Fitting a minibinder to a hydrophobic patch on a DUF739 protein

A greasy patch bordered by charges sets a binder two tasks: it has to keep water away from the nonpolar side chains without stranding the polar groups beside them. The site considered here, on a DUF739 domain-containing protein from Clostridia, posed that problem. Isoleucine, valine, alanine and phenylalanine lay among lysine, arginine and glutamate, spread over helices and their adjoining loops.

The target sequence: MVDGNALRKKISEHDFTEEKLAEMLGMSQKIFNAKLRSCGSCFSIKEAKKIVIVLELEGKEAARIFFA

The starting design, a helical minibinder of 80 residues: SNVDYSASVPEAMISAASLIRQINKLIQAGSKDMRRINRLVNIGLRYVALLKRKGGKKEEKAIDTLENGVELAHFAAKRN

The two are predicted to dock like this:
């Protein structure tokens, strides 16, 4: 469901760490990584929307990442 | 097209998943036809409602995934 490689690439383009993004989502980096690696621990809709906003994803990019 | 309220649980899941794929294709093509996208979203949510009525506990996670898929697709479309 989530393309973790594409998401990590997008994070790297913004000059902040995955740890910082996890903080902005209100979760530990450990939980963030687990959700990203496991299809069964997908982000909630609220978390996914916040990722889209924080990373400034266009609809096309969001669709590619979250509907892989 | 309209919701088939006589659909079985597997048929309704296939239909909801197909609607999500259709919305995703429109988003990836750069479509800004929000009238069409909203129609597809509404049909998808009606299939989710049908699934919540007909589905059992075994399907609960899959049904939630489909509902989240419709909502996130709608959100992504509004950003195009």
């Amino acid at each position: 469901m989530v393309d973790g490689n594409a998401l990590r690439k997008k994070i790297s383009e913004h000059d902040f760490t995955e740890e910082k993004l996890a903080e902005m989502l209100g979760m530990s980096q450990k939980i963030f990584n687990a959700k990203l690696r496991s299809c069964g621990s997908c982000f909630s809709i609220k978390e996914a929307k916040k990722i889209v906003i924080v990373l400034e994803l266009e609809g096309k990019e969001a669709a590619r990442i979250f509907f892989a | 097209s309209n919701v088939d309220y006589s659909a079985s649980v597997p048929e309704a899941m296939i239909s909801a998943a197909s609607l999500i794929r259709q919305i995703n294709k429109l988003i990836q093509a750069g479509s800004k036809d929000m009238r069409r996208i909203n129609r597809l979203v509404n049909i998808g949510l009606r299939y989710v409602a049908l699934l919540k009525r007909k589905g059992g506990k075994k399907e609960e996670k899959a049904i939630d995934t489909l509902e989240n898929g419709v909502e996130l697709a709608h959100f992504a479309a509004k950003r195009n």

Every structure and binding outcome here was computed, and none was measured. In each trial, a script made one or more swaps in the running best binder, and the variant took over only if it ranked higher.

Trial 1 made T65S+F75Y in the third helix of the starting design. T65 had no steady contact with the target, while F75 lay against target K49, V52 and I53. With these swaps, predicted binding weakened sharply. The variant could not be placed on the target with confidence. Tyrosine's hydroxyl may have been costly to bury among nonpolar atoms, although a part for T65S could not be excluded.

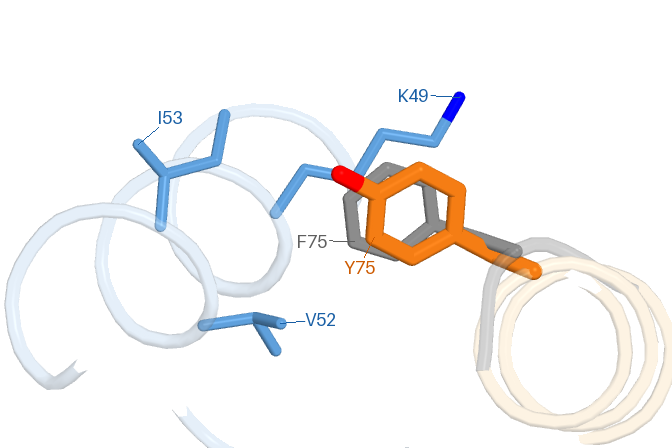
F75Y beside target K49, V52 and I53, with the old side chain in gray, the new one in orange and target residues in blue. In every panel, a dashed line is a polar contact in that particular model; only those that persist from model to model count as bonds in the text.

Trial 2 made I27V in the first helix, where isoleucine rested on target G59 and A63. Judged against the running best, the variant's modelled hold was much firmer, and I27V was carried forward. Valine kept both contacts, and the neighboring binder residue Q28 now reached target A63 and R64. Glycine and alanine make a low, flat surface, so removing one carbon plausibly let the helix settle closer.

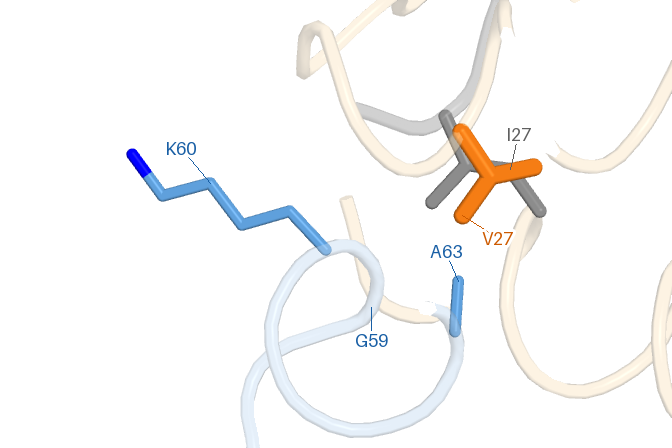
I27V with target G59, K60 and A63.

Trial 3 combined N24M+N68F+E71M. On the first helix, N24 touched target F67. On the third, N68 and E71 touched target I45, and E71 also formed a salt bridge with target K49. The predicted effect on binding was strongly unfavorable. M24 still met target F67, and F68 spread across target G40, S41, S44, I45 and A48, but M71 kept only target I45. Binder I20 also left target F67, and binder N80 lost its hydrogen bond to the backbone of target G59. The added bulk may have shifted the binder, buying new contacts at the expense of more useful ones.

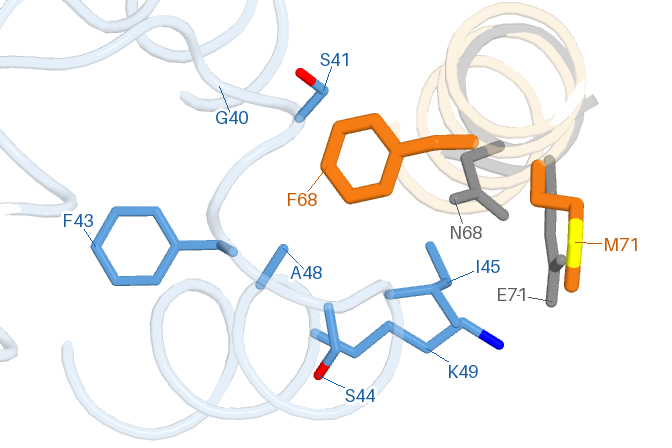
N68F+E71M with target G40, S41, F43, S44, I45, A48 and K49.

Trial 4 paired N42D+F75Y. N42, in the second helix, had no lasting partner on the target, and F75 covered target K49, V52 and I53. The computed outcome was a large loss of binding, with no reliable bound arrangement. Tyrosine had now fared badly alongside two different swaps away from the interface, which cast suspicion on its hydroxyl without isolating it.

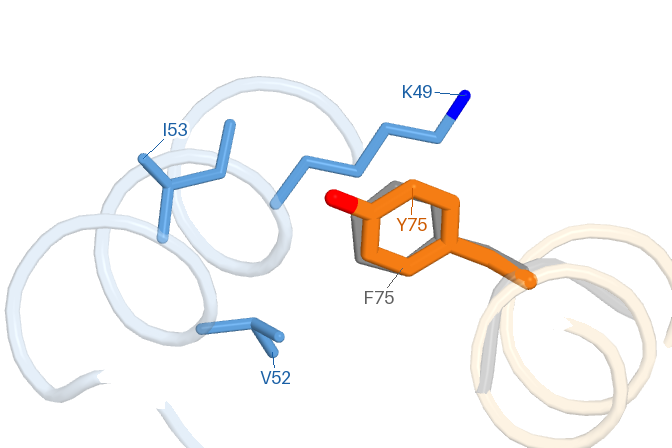
F75Y with target K49, V52 and I53.

Trial 5 made Q28S+L72V+R79I. Q28 touched target A63 and R64, while L72 sat among target I45, A48, F66 and F67. R79, late in the third helix, lay on target V52 and hydrogen bonded to the backbone of target L57. With these swaps, expected binding fell steeply, and the binder's position became uncertain. All three side chains were shortened, so lost reach was a likely cause, but the blame could not be divided.

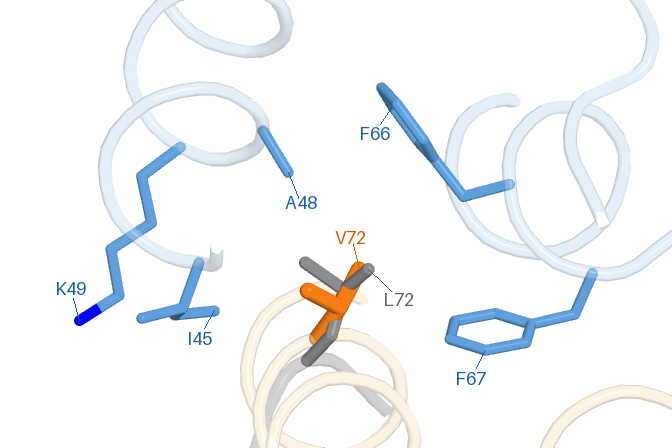
L72V among target I45, A48, K49, F66 and F67.

Trial 6 tested N24K alone, replacing the asparagine beside target F67. The variant's predicted hold was much looser than that of the running best. Lysine still touched that ring, and binder R79 gained a hydrogen bond between its backbone and that of target G59. However, binder I20 lost target F67, and binder Q28 lost target R64. A long, charged side chain may have nudged the first helix away, much as methionine might have done earlier.

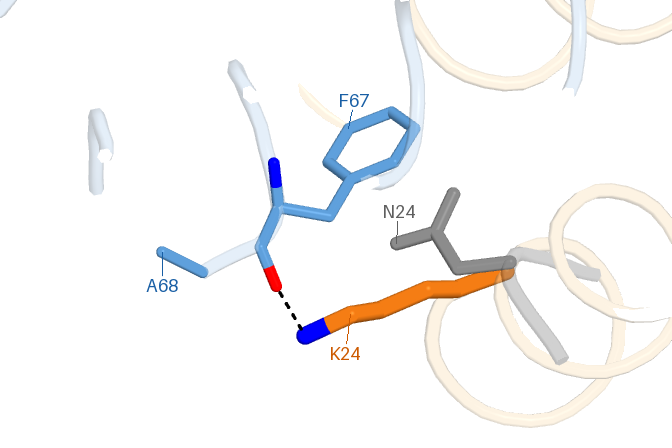
N24K with target F67 and A68.

Trial 7 made F75Q+N80G. F75 contacted target K49, V52 and I53, and the terminal N80 hydrogen bonded to the backbone of target G59 and K60. The modelled effect on binding was heavily unfavorable, and no convincing complex emerged. Glutamine lacks a broad nonpolar face and glycine has no side chain to bond with, so either swap could have removed an anchor.

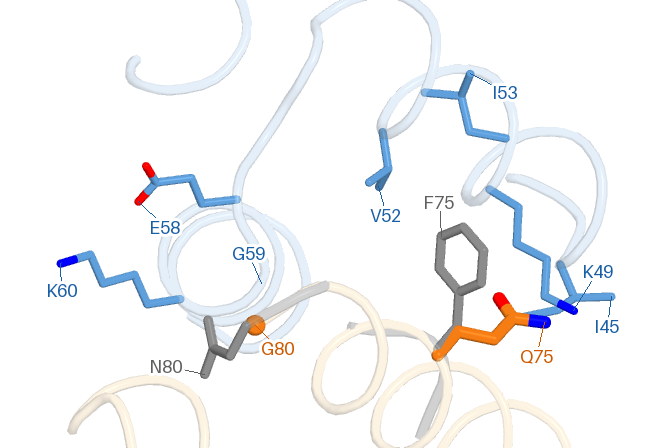
F75Q+N80G, laid onto the earlier design's pose, with target K49, V52, I53, G59 and K60.

Trial 8 made R79N, changing the arginine that spanned target V52 and the backbone of target L57. The outcome was a large predicted loss of binding, with no dependable placement of the binder. Arginine offers a long hydrocarbon stem and a hydrogen-bonding tip. Asparagine can also donate hydrogen bonds, but it was probably too short to do both jobs.

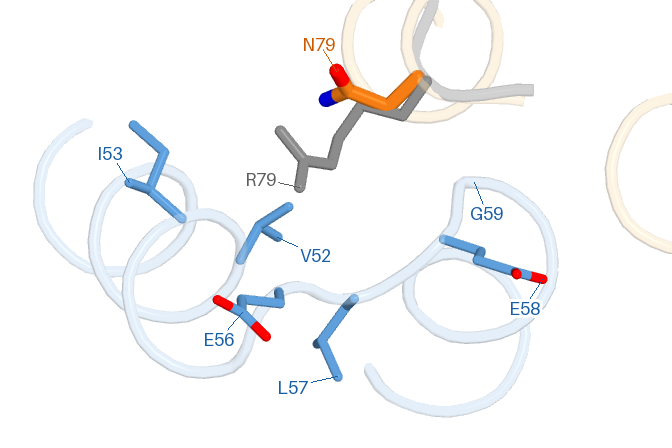
R79N with target V52, I53, E56, L57, E58 and G59.

Trial 9 put N68D+G69I+A76R into the third helix. N68 touched target I45, G69 grazed target F67, and A76 faced target G59. With this trio, computed binding weakened greatly, leaving no trustworthy contacts to inspect. Two small residues had grown at close quarters and two charges had arrived near nonpolar surface, so crowding and charge burial were both possible causes.

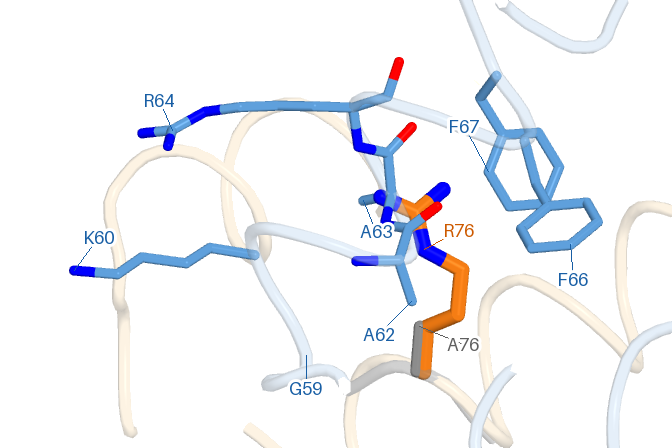
A76R, laid onto the earlier design's pose, with target G59, A62, A63, F66 and F67.

Trial 10 made Q22E at a first-helix position with no steady target contact. The modelled hold was neither clearly firmer nor looser than that of the running best, and the swap was not kept. Glutamate did not engage the target either, which probably explained why the added charge mattered so little.

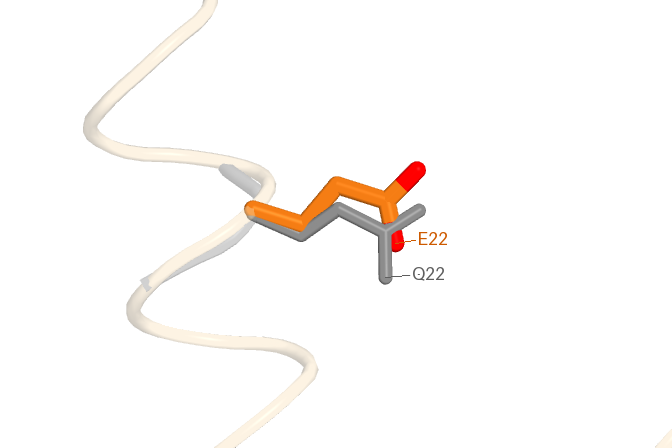
Q22E, with no target residue near enough to be drawn.

Trial 11 combined L72Y+F75L. L72 nestled among target I45, A48, F66 and F67, and F75, one turn along, met target K49, V52 and I53. The expected effect on binding was very unfavorable, and the complex was poorly defined. Moving the aromatic ring one turn earlier may have overfilled one spot and underfilled the other, a reminder that hydrophobic packing depends on shape.

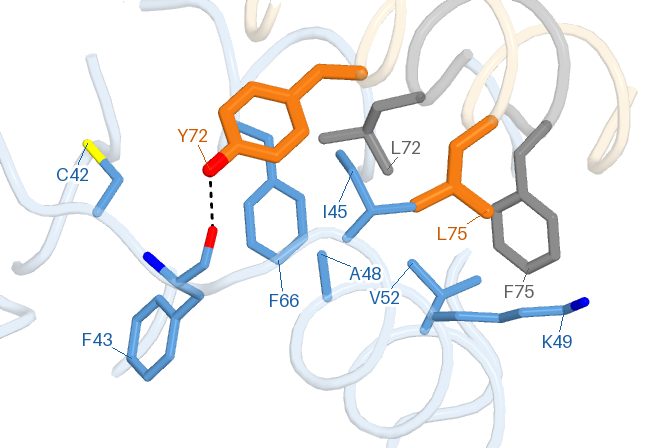
L72Y+F75L with target C42, F43, I45, A48, K49, V52 and F66.

Trial 12 made V27Y+A73F. V27 lay on target G59 and A63, and A73, in the third helix, lay on target F67. The predicted outcome was a severe loss of binding, without a credible bound structure. Both swaps put large rings where compact residues already reached the target, so either could have propped the proteins apart.

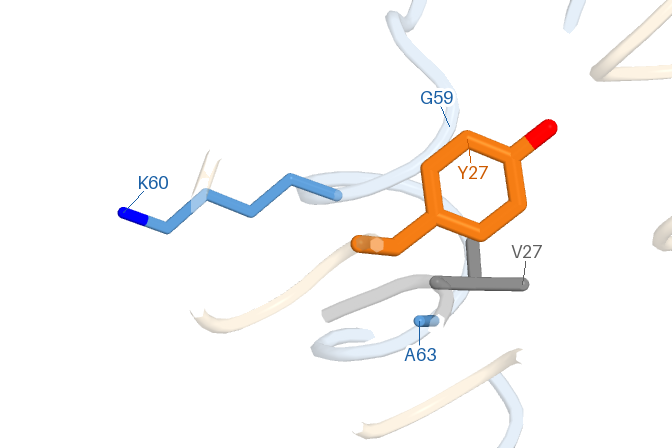
V27Y with target G59, K60 and A63.

Trial 13 tested A76Q alone, at the alanine facing target G59. With A76Q, modelled binding dropped sharply, and the binder could not be positioned reliably. Glutamine brought both length and a polar amide, and that amide may have been shut away from water with no partner to compensate.

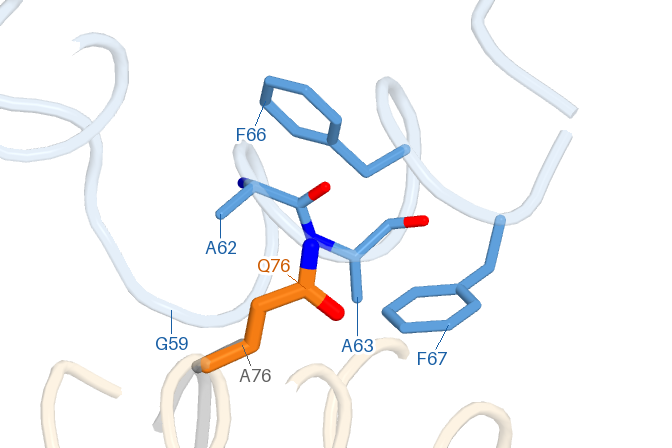
A76Q, laid onto the earlier design's pose, with target G59, A62, A63, F66 and F67.

Trial 14 paired N24D+F75L, altering the asparagine on target F67 and the ring on target K49, V52 and I53. Against the running best, the computed hold was far looser, and no clear binding geometry remained. A carboxylate beside a phenyl ring could have been costly, as could the smaller cover offered by leucine. The pairing did not separate the two.

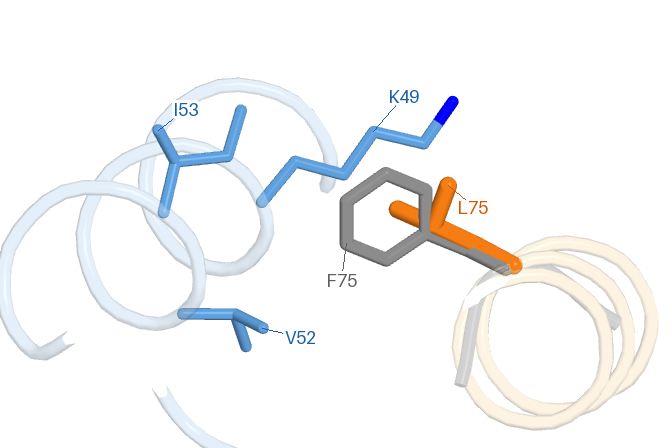
F75L, laid onto the earlier design's pose, with target K49, V52 and I53.

Trial 15 made E71N, replacing the glutamate that touched target I45 and paired with target K49. The predicted effect on binding was unfavorable, though less drastic than the earlier losses. Asparagine only brushed target I45, and the salt bridge was gone. Binder I20 lost target F67, while binder R79 gained a backbone hydrogen bond with target G59. The short, neutral amide seemed to supply neither charge pairing nor much nonpolar surface.

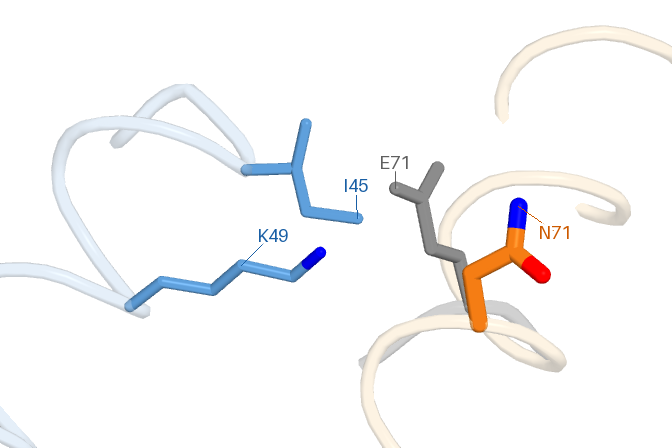
E71N with target I45 and K49.

Trial 16 combined E71L+A76F, changing that same glutamate by target I45 and K49 along with the alanine on target G59. The outcome was a predicted gain in binding, and both swaps joined I27V in the running best. F76 stretched across target V52, G59, A62, A63, F66 and F67, whereas L71 merely grazed target I45. Binder R79 gained the backbone bond with target G59, and binder L72 lost target F66. The ring's broad nonpolar contact may have helped, though neither swap was tested alone. Evidently the salt bridge could be spared, and position 76 had room for bulk, suggesting that polarity had been glutamine's trouble there.

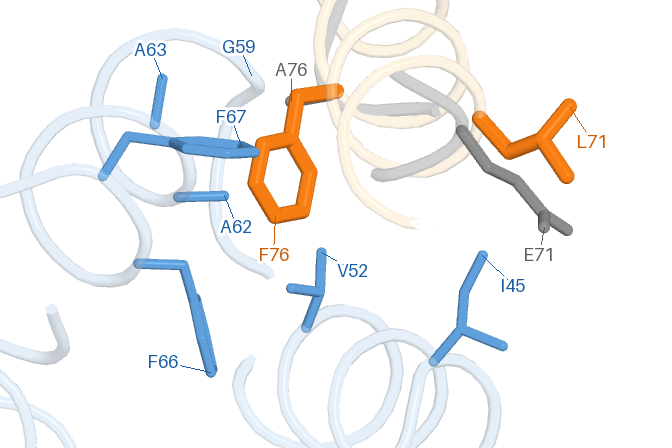
E71L+A76F with target I45, V52, G59, A62, A63, F66 and F67.

Trial 17 made F76M+N80S, replacing that wide-reaching ring and the asparagine bonded to the backbone of target G59 and K60. With this pair, expected binding weakened. Methionine retained target A62, A63, F66 and F67 but gave up target V52 and G59, and serine made no steady contact. Binder Q28 gained a hydrogen bond to the backbone of target F67. The loss could have come from thinner packing, the missing terminal hydrogen bonds, or both.

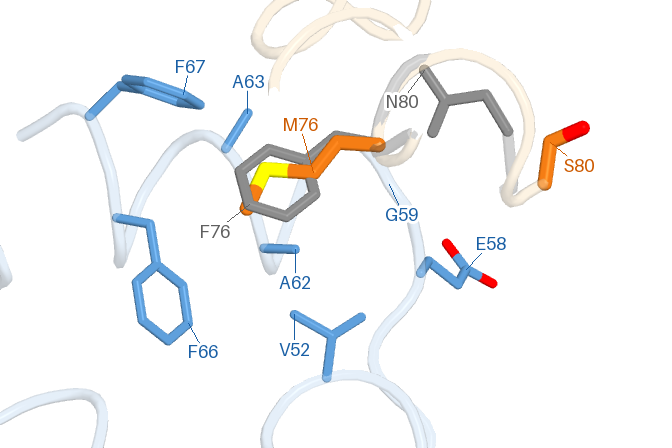
F76M+N80S with target V52, E58, G59, A62, A63, F66 and F67.

Trial 18 made N24A+E59D+F76A. N24 touched target F67, binder E59 in the third helix had no steady contact, and F76 covered the patch around target A62 and F66. Judged against the running best, the variant's predicted hold was firmer, and all three swaps were kept. A24 still met target F67, D59 remained unengaged, and A76 only skimmed target G59, A62 and A63. Binder Q28 bonded to the backbone of target F67, binder N68 met target I45, and binder L72 traded target I45 for target F66. Binder R79 lost its backbone bond to target G59. Alanine at 24 may have suited the target's ring better than a polar amide did, but its share was not isolated. The large ring at 76 was dispensable in this combination.

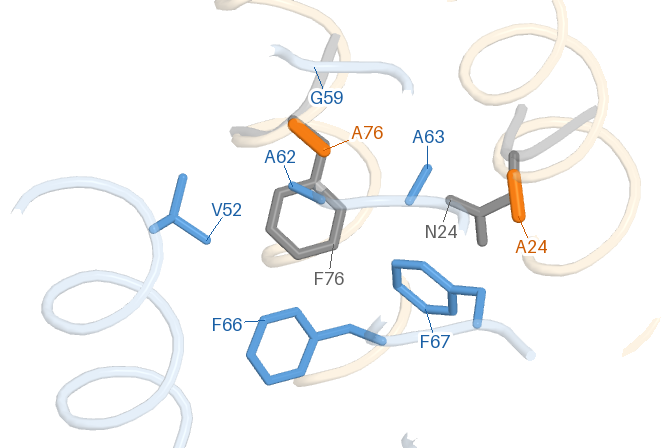
N24A+F76A with target V52, G59, A62, A63, F66 and F67.

That variant was the best overall, with far better predicted binding than the start. Because position 76 had returned to alanine, its net changes were N24A+I27V+E59D+E71L.

Its sequence: SNVDYSASVPEAMISAASLIRQIAKLVQAGSKDMRRINRLVNIGLRYVALLKRKGGKKDEKAIDTLENGVLLAHFAAKRN

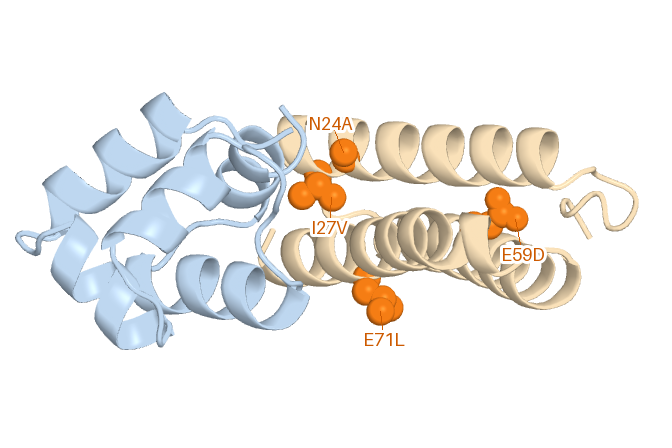
The whole final complex, with the target in pale blue, the binder in pale orange and the side chains that differ from the start as orange spheres.

For this target, the predictions favored a close-fitting nonpolar face built from the binder's first and third helices. Target F67 was its focus, surrounded by binder I20, A24, L72 and A73, while binder F75 covered target K49, V52 and I53. Leucine at 72 and phenylalanine at 75 looked worth keeping: every variant that replaced either fared much worse, although each also carried other swaps. Compact side chains were favored on the first helix, most clearly valine at 27 against target G59 and A63, and more tentatively alanine at 24. Leucine served at 71 beside target I45, and position 76 accepted alanine or phenylalanine.

Around that center, the predictions favored polar side chains able to reach the target's backbone, with binder R79 bonding to target L57, binder Q28 to target A63 and F67, and binder R21 to target F67. They argued against lysine at 24, glutamine at 76 and a short amide at 71 or 79, and, less directly, against large rings at 27, 68 or 73. A snug fit with well-placed hydrogen bonds at the rim appeared to matter more than how much of the target any one side chain could touch.